Designing a minibinder for an oligo-beta-mannoside-specific EIIB protein

How can a small helical protein grip a surface that mixes flexible, oily side chains with polar groups that are normally bathed in water? The site on the target, the PTS system oligo-beta-mannoside-specific EIIB component from the Terrabacteria group, combines several methionines, two lysines and a stretch rich in serine and threonine. Covering nonpolar surface is generally favorable, but burying a polar group costs energy unless it finds a new partner.

Target sequence: MKTRIMLICAAGMSTSLLVTKMIKAAQELGEEVEIFALPFSEGEKIISTVDCILLGPQVRYAKPEVEKAIKETGKNIPFDVIEMKDYGMMDGKAVYNFAKKLMNK

Starting binder, 66 residues: SLARRFLRGMRRFQRQGYSKLEAFDRARKELMRSLGIPPDGEDEDDNDPLKQKLYRLFYLVIVLYF

All structures and outcomes here are computed predictions, and none has been tested in the laboratory. Each mutant is made from and compared with the reference, the best design so far, which at first is the starting binder. Residues belong to the binder unless assigned to the target.

1. What happens on changing Arg28 to Ala in helix 2? Result: The mutant scores below the reference. Arg28 lies against target Met89, although its positive charge is close to target Lys21. With alanine, the binder cannot be placed reliably on the target, which suggests that the long side chain's packing is worth more than relief from charge repulsion.

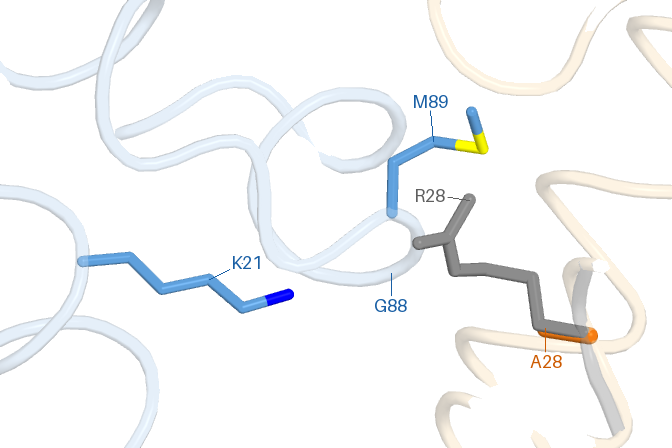
Arg28 to Ala, overlaid on the reference pose near target Lys21, Gly88 and Met89, with the old side chain gray, the new one orange and target residues blue. Only one of the repeated predictions is pictured each time, with dashes for its possible hydrogen bonds; the text goes by what most predictions agree on, which may be fewer bonds.

2. How does Asp25 to Trp in helix 2 fare together with Ile62 to Gln in helix 3? Result: The pair is expected to reduce affinity. In the reference, Asp25 forms a salt bridge with target Lys21, and Ile62 rests on target Tyr87, Gly88 and Met90. The mutant has no dependable binding geometry. Losing the charge or making a nonpolar contact polar could each be responsible.

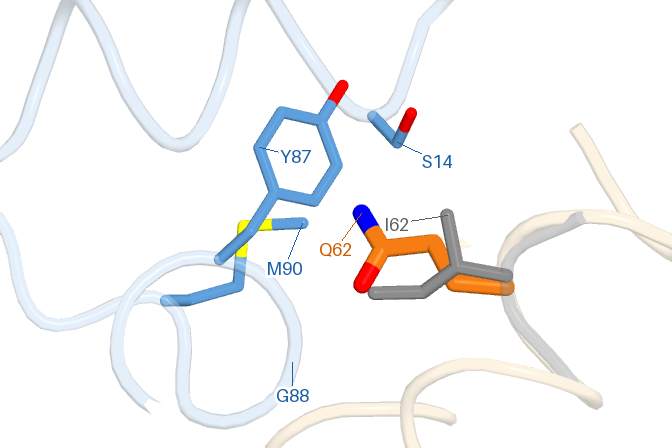
Ile62 to Gln, overlaid on the reference pose beside target Ser14, Tyr87, Gly88 and Met90.

3. What does Arg28 to Thr do? Result: It gives a poorer predicted binder. As with alanine, the placement of the binder becomes uncertain. Threonine is short and branched, so it probably cannot match arginine's reach toward target Met89.

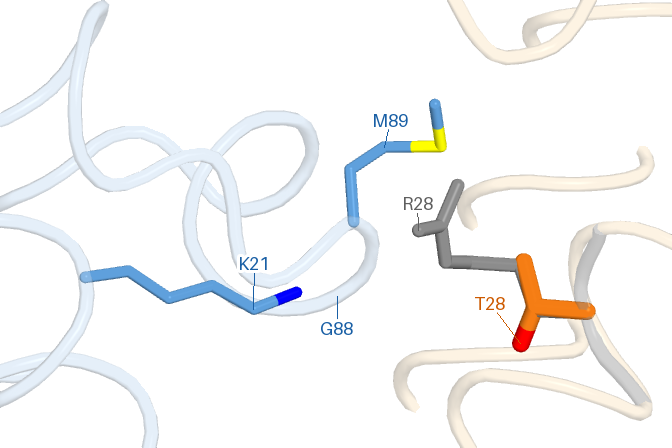
Arg28 to Thr, overlaid on the reference pose with target Lys21, Gly88 and Met89.

4. What follows from Phe58 to Gln in helix 3? Result: The substitution is expected to hurt. The phenylalanine ring covers target Gly88 and Met89, and no clear binding arrangement emerges without it. Glycine leaves the backbone open to close approach, and a flat nonpolar ring plausibly suits that surface better than a polar amide.

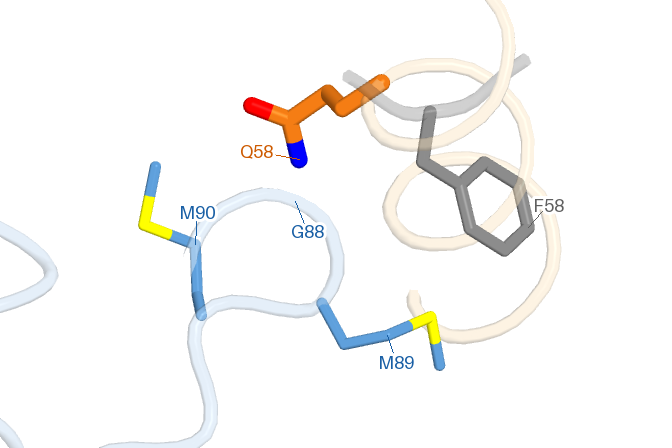
Phe58 to Gln beside target Gly88, Met89 and Met90.

5. How does Arg56 to Tyr, also in helix 3, compare? Result: The mutant scores about level with the reference, and Arg56 stays. Both side chains lean on target Met84. That contact apparently needs no positive charge, since either arginine's carbon chain or an aromatic ring can supply it.

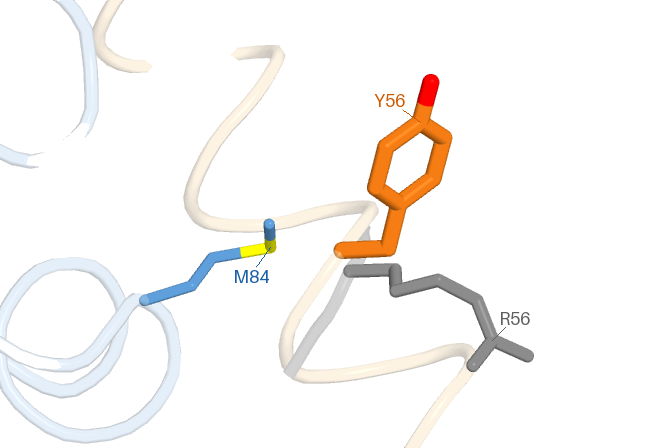
Arg56 to Tyr next to target Met84.

6. What is the effect of Tyr55 to Thr, one position earlier? Result: This mutant is inferior by the score. Tyr55 lies across target Lys85 and Met89, whereas the threonine version cannot be positioned with confidence. The smaller side chain probably fails to span those two long target residues.

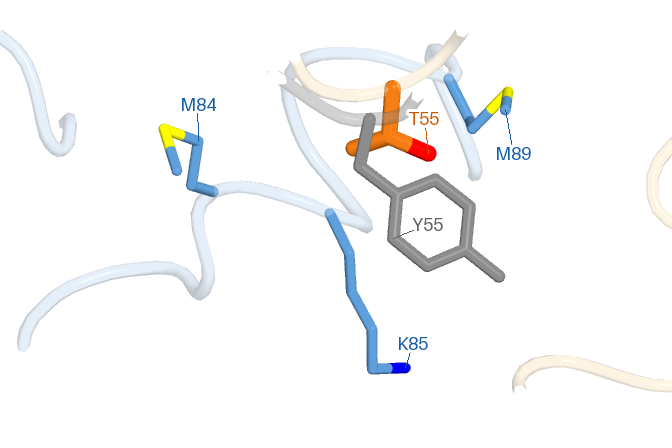
Tyr55 to Thr with target Met84, Lys85 and Met89.

7. What if Phe58 to Trp is combined with Tyr59 to Asp? Result: Predicted binding is poorer. Next to the contacts of Phe58, Tyr59 touches target Pro57, Gln58, Met84 and Tyr87 and hydrogen bonds to the backbone of that glutamine. The mutant's pose is unresolved. A carboxylate may be costly on this largely nonpolar patch, but the bulk of tryptophan could also contribute.

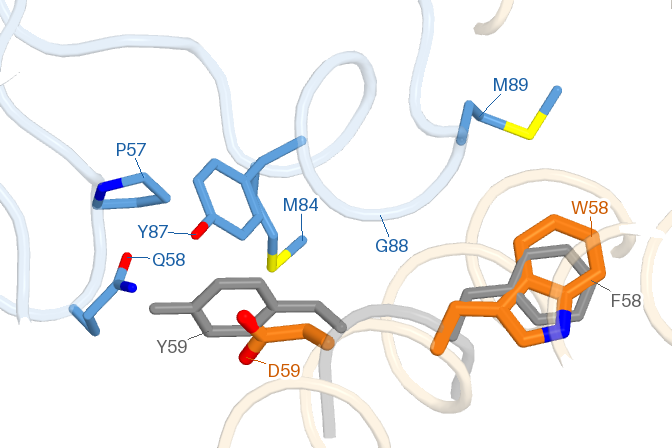
Phe58 to Trp and Tyr59 to Asp, overlaid on the reference pose among target Pro57, Gln58, Met84, Tyr87, Gly88 and Met89.

8. What comes of Glu42 to Val in a binder loop? Result: Expected affinity is essentially unchanged, so Glu42 remains. Neither residue makes a lasting contact with the target. Elsewhere, Phe66 picks up a contact with target Met13, to no evident advantage.

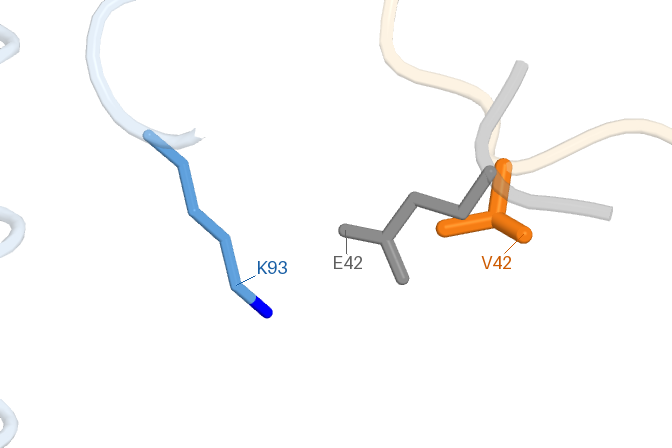
Glu42 to Val, shown with target Lys93.

9. Where does Phe24 to Asp in helix 2 rank? Result: It scores below the reference. Phe24 only grazes target Gly88 and Met90, yet with aspartate no convincing complex is predicted. Such light contacts explain little, though a negative charge may be poorly accommodated beside this surface.

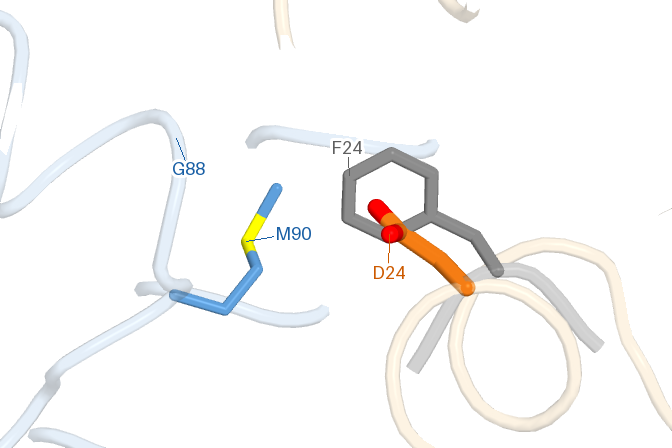
Phe24 to Asp, overlaid on the reference pose near target Gly88 and Met90.

10. How does the design respond to Glu44 to Asp in the loop? Result: The two versions are comparable by the score, and Glu44 is retained. The substitution preserves the charge and shortens the side chain by one carbon, and neither residue engages the target consistently.

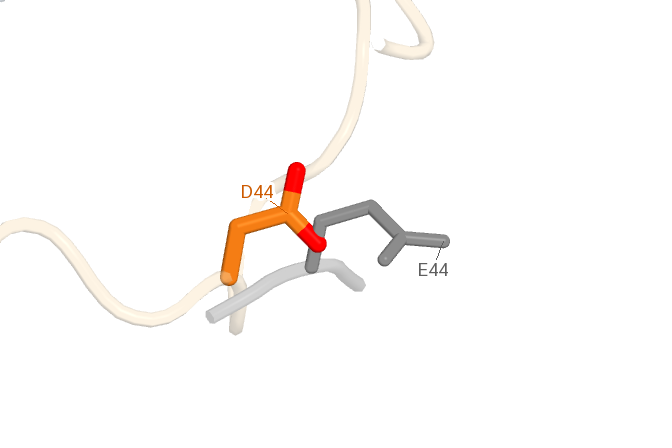
Glu44 to Asp, with no target residue near enough to draw.

11. What happens with Tyr59 to Phe? Result: The mutant is about as good a predicted binder, and the reference keeps Tyr59. Phenylalanine still meets target Pro57, Gln58, Met84 and Tyr87 but lacks the hydroxyl for the backbone hydrogen bond. The ring therefore appears to matter more than that bond.

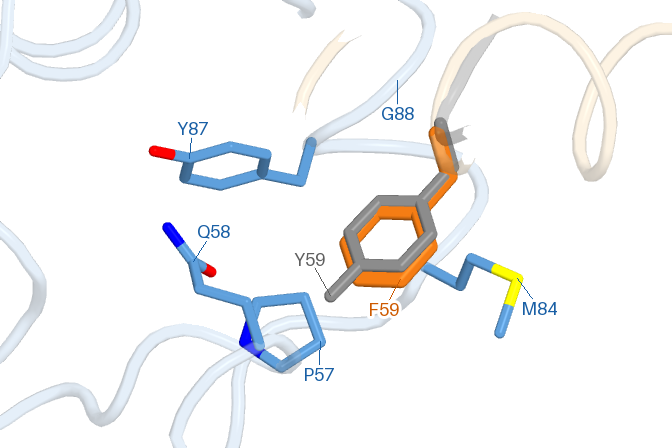
Tyr59 to Phe among target Pro57, Gln58, Met84, Tyr87 and Gly88.

12. What does Ser34 to Asp do in helix 2? Result: It is expected neither to help nor to hurt, and it is not adopted. The position has no persistent target contact before or after, which is consistent with its tolerating a new charge.

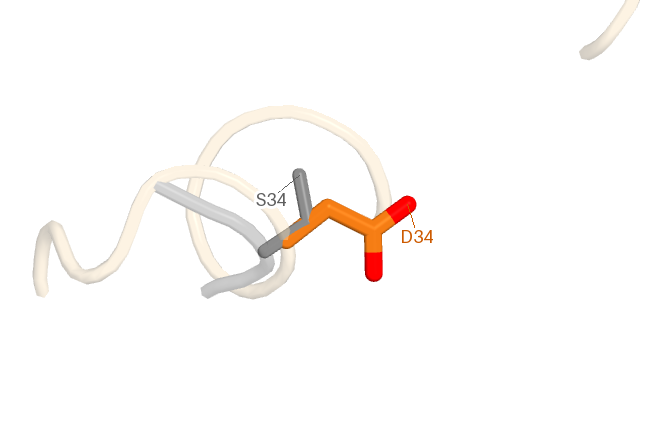
Ser34 to Asp, with no target residue within drawing range.

13. How does Leu21 to Glu in helix 2 fare? Result: It is expected to enhance affinity, and the mutant becomes the reference. Leucine rests on target Met13, Ser14 and Leu17. Glutamate sits against target Ser14, Thr15 and Leu17, and it hydrogen bonds to target Ser14 and Ser16 and to the backbone of target Thr15, Ser16 and Leu17. Here a target loop turns into a helix, whose first backbone NH groups are natural partners for an anion, and this likely explains the gain. Other packing shifts too. Phe24, Asp25 and Phe66 gain contacts with target Met90, Leu17 and Met13, respectively, while Tyr59 stops packing against target Gln58 and Tyr87, and Ile62 against target Met90.

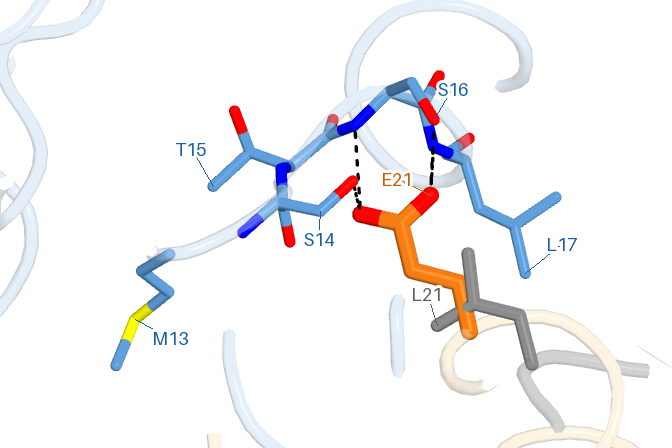
Leu21 to Glu beside target Met13, Ser14, Thr15, Ser16 and Leu17.

14. What is the effect of Phe24 to His? Result: The mutant scores above the reference and replaces it. Both rings contact target Met90. Glu21 now reaches that methionine too, Tyr59 regains target Tyr87, and Phe66 loses target Met13. A smaller, more polar ring may let its neighbors settle while preserving packing that aspartate could not offer, although aspartate was tried before Glu21 was present.

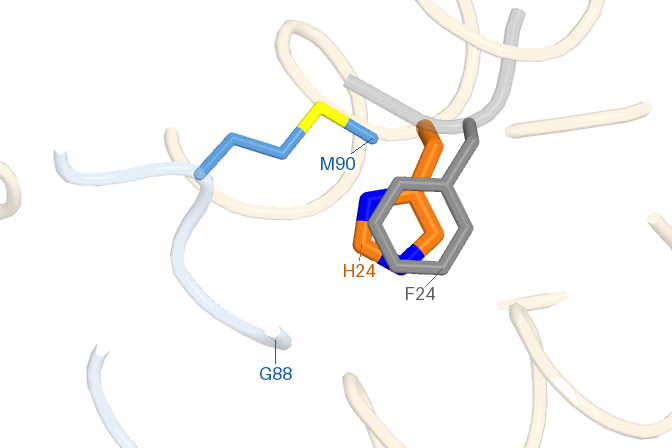
Phe24 to His near target Gly88 and Met90.

15. What follows from Phe58 to Met? Result: The substitution is expected to reduce affinity. Methionine keeps the contact with target Gly88 but loses target Met89, and a new contact between Glu21 and target Thr15 does not compensate. Nonpolar character alone seems insufficient here without the broad face of a ring.

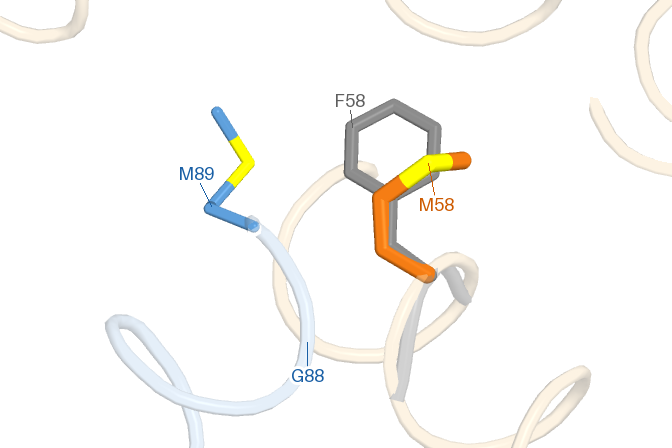
Phe58 to Met against target Gly88 and Met89.

16. What if Glu44 to Lys in the loop accompanies Phe66 to Leu at the C terminus? Result: The mutant is superior by the score, and both substitutions carry forward. Position 44 still has no stable contact with the target. Leu66, like phenylalanine, only brushes target Ser14 and Met90, with an added light touch on target Gly12, while Glu21 gains packing against target Thr15. These small changes do not clearly explain the gain, and neither substitution can be credited alone.

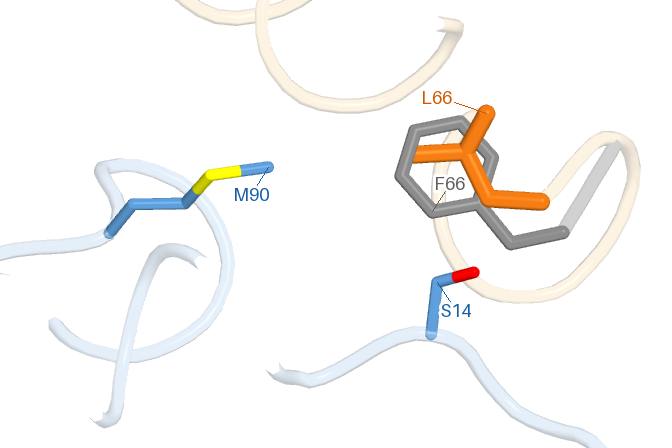
Phe66 to Leu near target Ser14 and Met90.

17. How does Phe58 to Tyr compare? Result: Predicted affinity is much the same, so Phe58 stays. Tyrosine covers both target Gly88 and Met89, although Glu21 loses its packing against target Thr15. Set beside glutamine and methionine, this supports a preference for an aromatic ring at position 58.

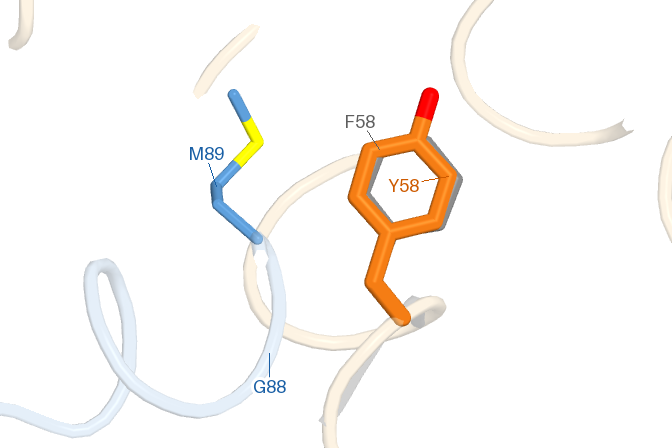
Phe58 to Tyr against target Gly88 and Met89.

18. What comes of Asp25 to Phe? Result: The mutant scores far below the reference. Aspartate touches target Leu17 and pairs with target Lys21, whereas phenylalanine holds no regular target contact. Glu21 also loses packing against target Ser14 and Thr15 and its hydrogen bond to the latter's backbone. A new hydrogen bond from Tyr59 to target Gln58 does not offset this. Asp25 probably both supplies a salt bridge and helps keep Glu21 seated.

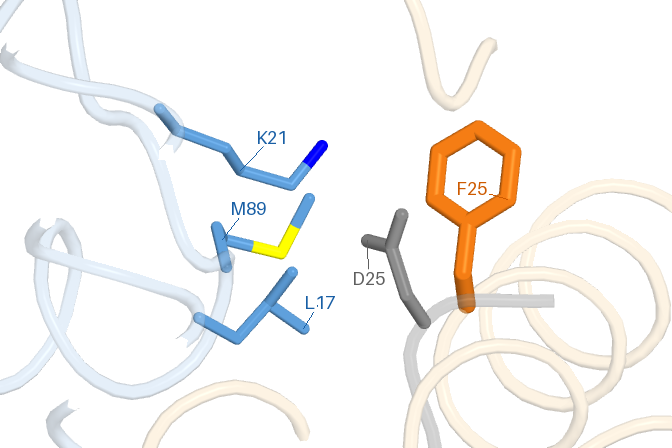
Asp25 to Phe with target Leu17, Lys21 and Met89.

19. How do Met32 to Ile in helix 2 and Ile62 to Leu in helix 3 fare together? Result: They make a poorer predicted binder and are not kept. Ile32 preserves the contact with target Met89, while Leu62 retains target Tyr87 and Met90 but loses target Gly88. Side chain shape at position 62 may be the cause, though an effect of Ile32 cannot be excluded.

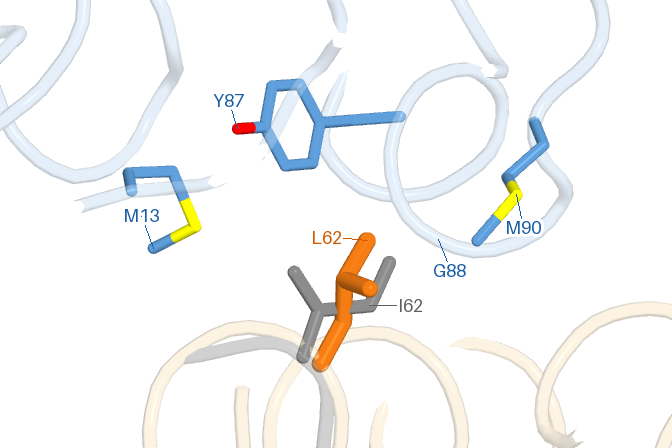
Ile62 to Leu among target Met13, Tyr87, Gly88 and Met90.

The best design overall is mutant 16, which carries Leu21 to Glu, Phe24 to His, Glu44 to Lys and Phe66 to Leu. It scores far above the starting binder, and its interface is predicted with confidence.

Final sequence: SLARRFLRGMRRFQRQGYSKEEAHDRARKELMRSLGIPPDGEDKDDNDPLKQKLYRLFYLVIVLYL

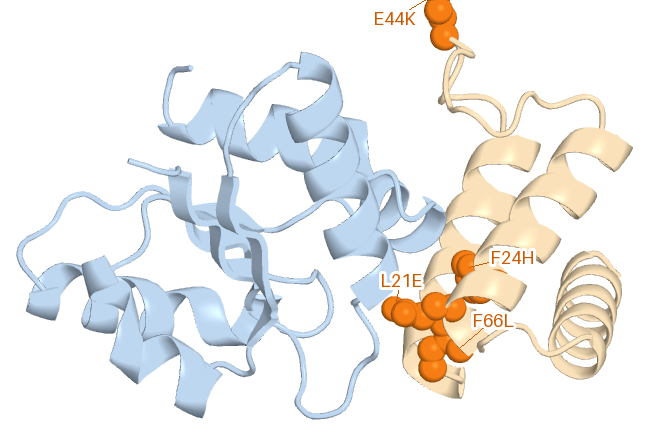
The whole final complex, with the target pale blue, the binder pale orange and side chains that differ from the start as orange spheres.

For this target, the predictions favor two acidic anchors on helix 2. Glu21 hydrogen bonds to the target backbone from Thr15 to Leu17 and to target Ser16, and Asp25 pairs with target Lys21. Between them, histidine is the preferred residue of those tried at position 24, beside target Met90. The long Arg28 touches target Met89 and, in the final design, hydrogen bonds to its backbone. The nearness of Arg28 and Lys29 to the like charge of target Lys21 seems tolerable.

On helix 3, the predictions favor aromatic rings at positions 55, 58 and 59 over the target's methionine-rich patch, with phenylalanine or tyrosine serving at the last two. Ile62 extends this packing, and position 56 accepts arginine or tyrosine. Met32 against target Met89 and the salt bridge from Asp46 to target Lys85 complete the modelled interface, though neither is tested alone. Positions 34 and 42 appear more forgiving. The changes to avoid are shortening Arg28 or Tyr55, removing the ring at position 58, putting aspartate at position 24 or probably 59, and trading Asp25 for a bulky aromatic residue.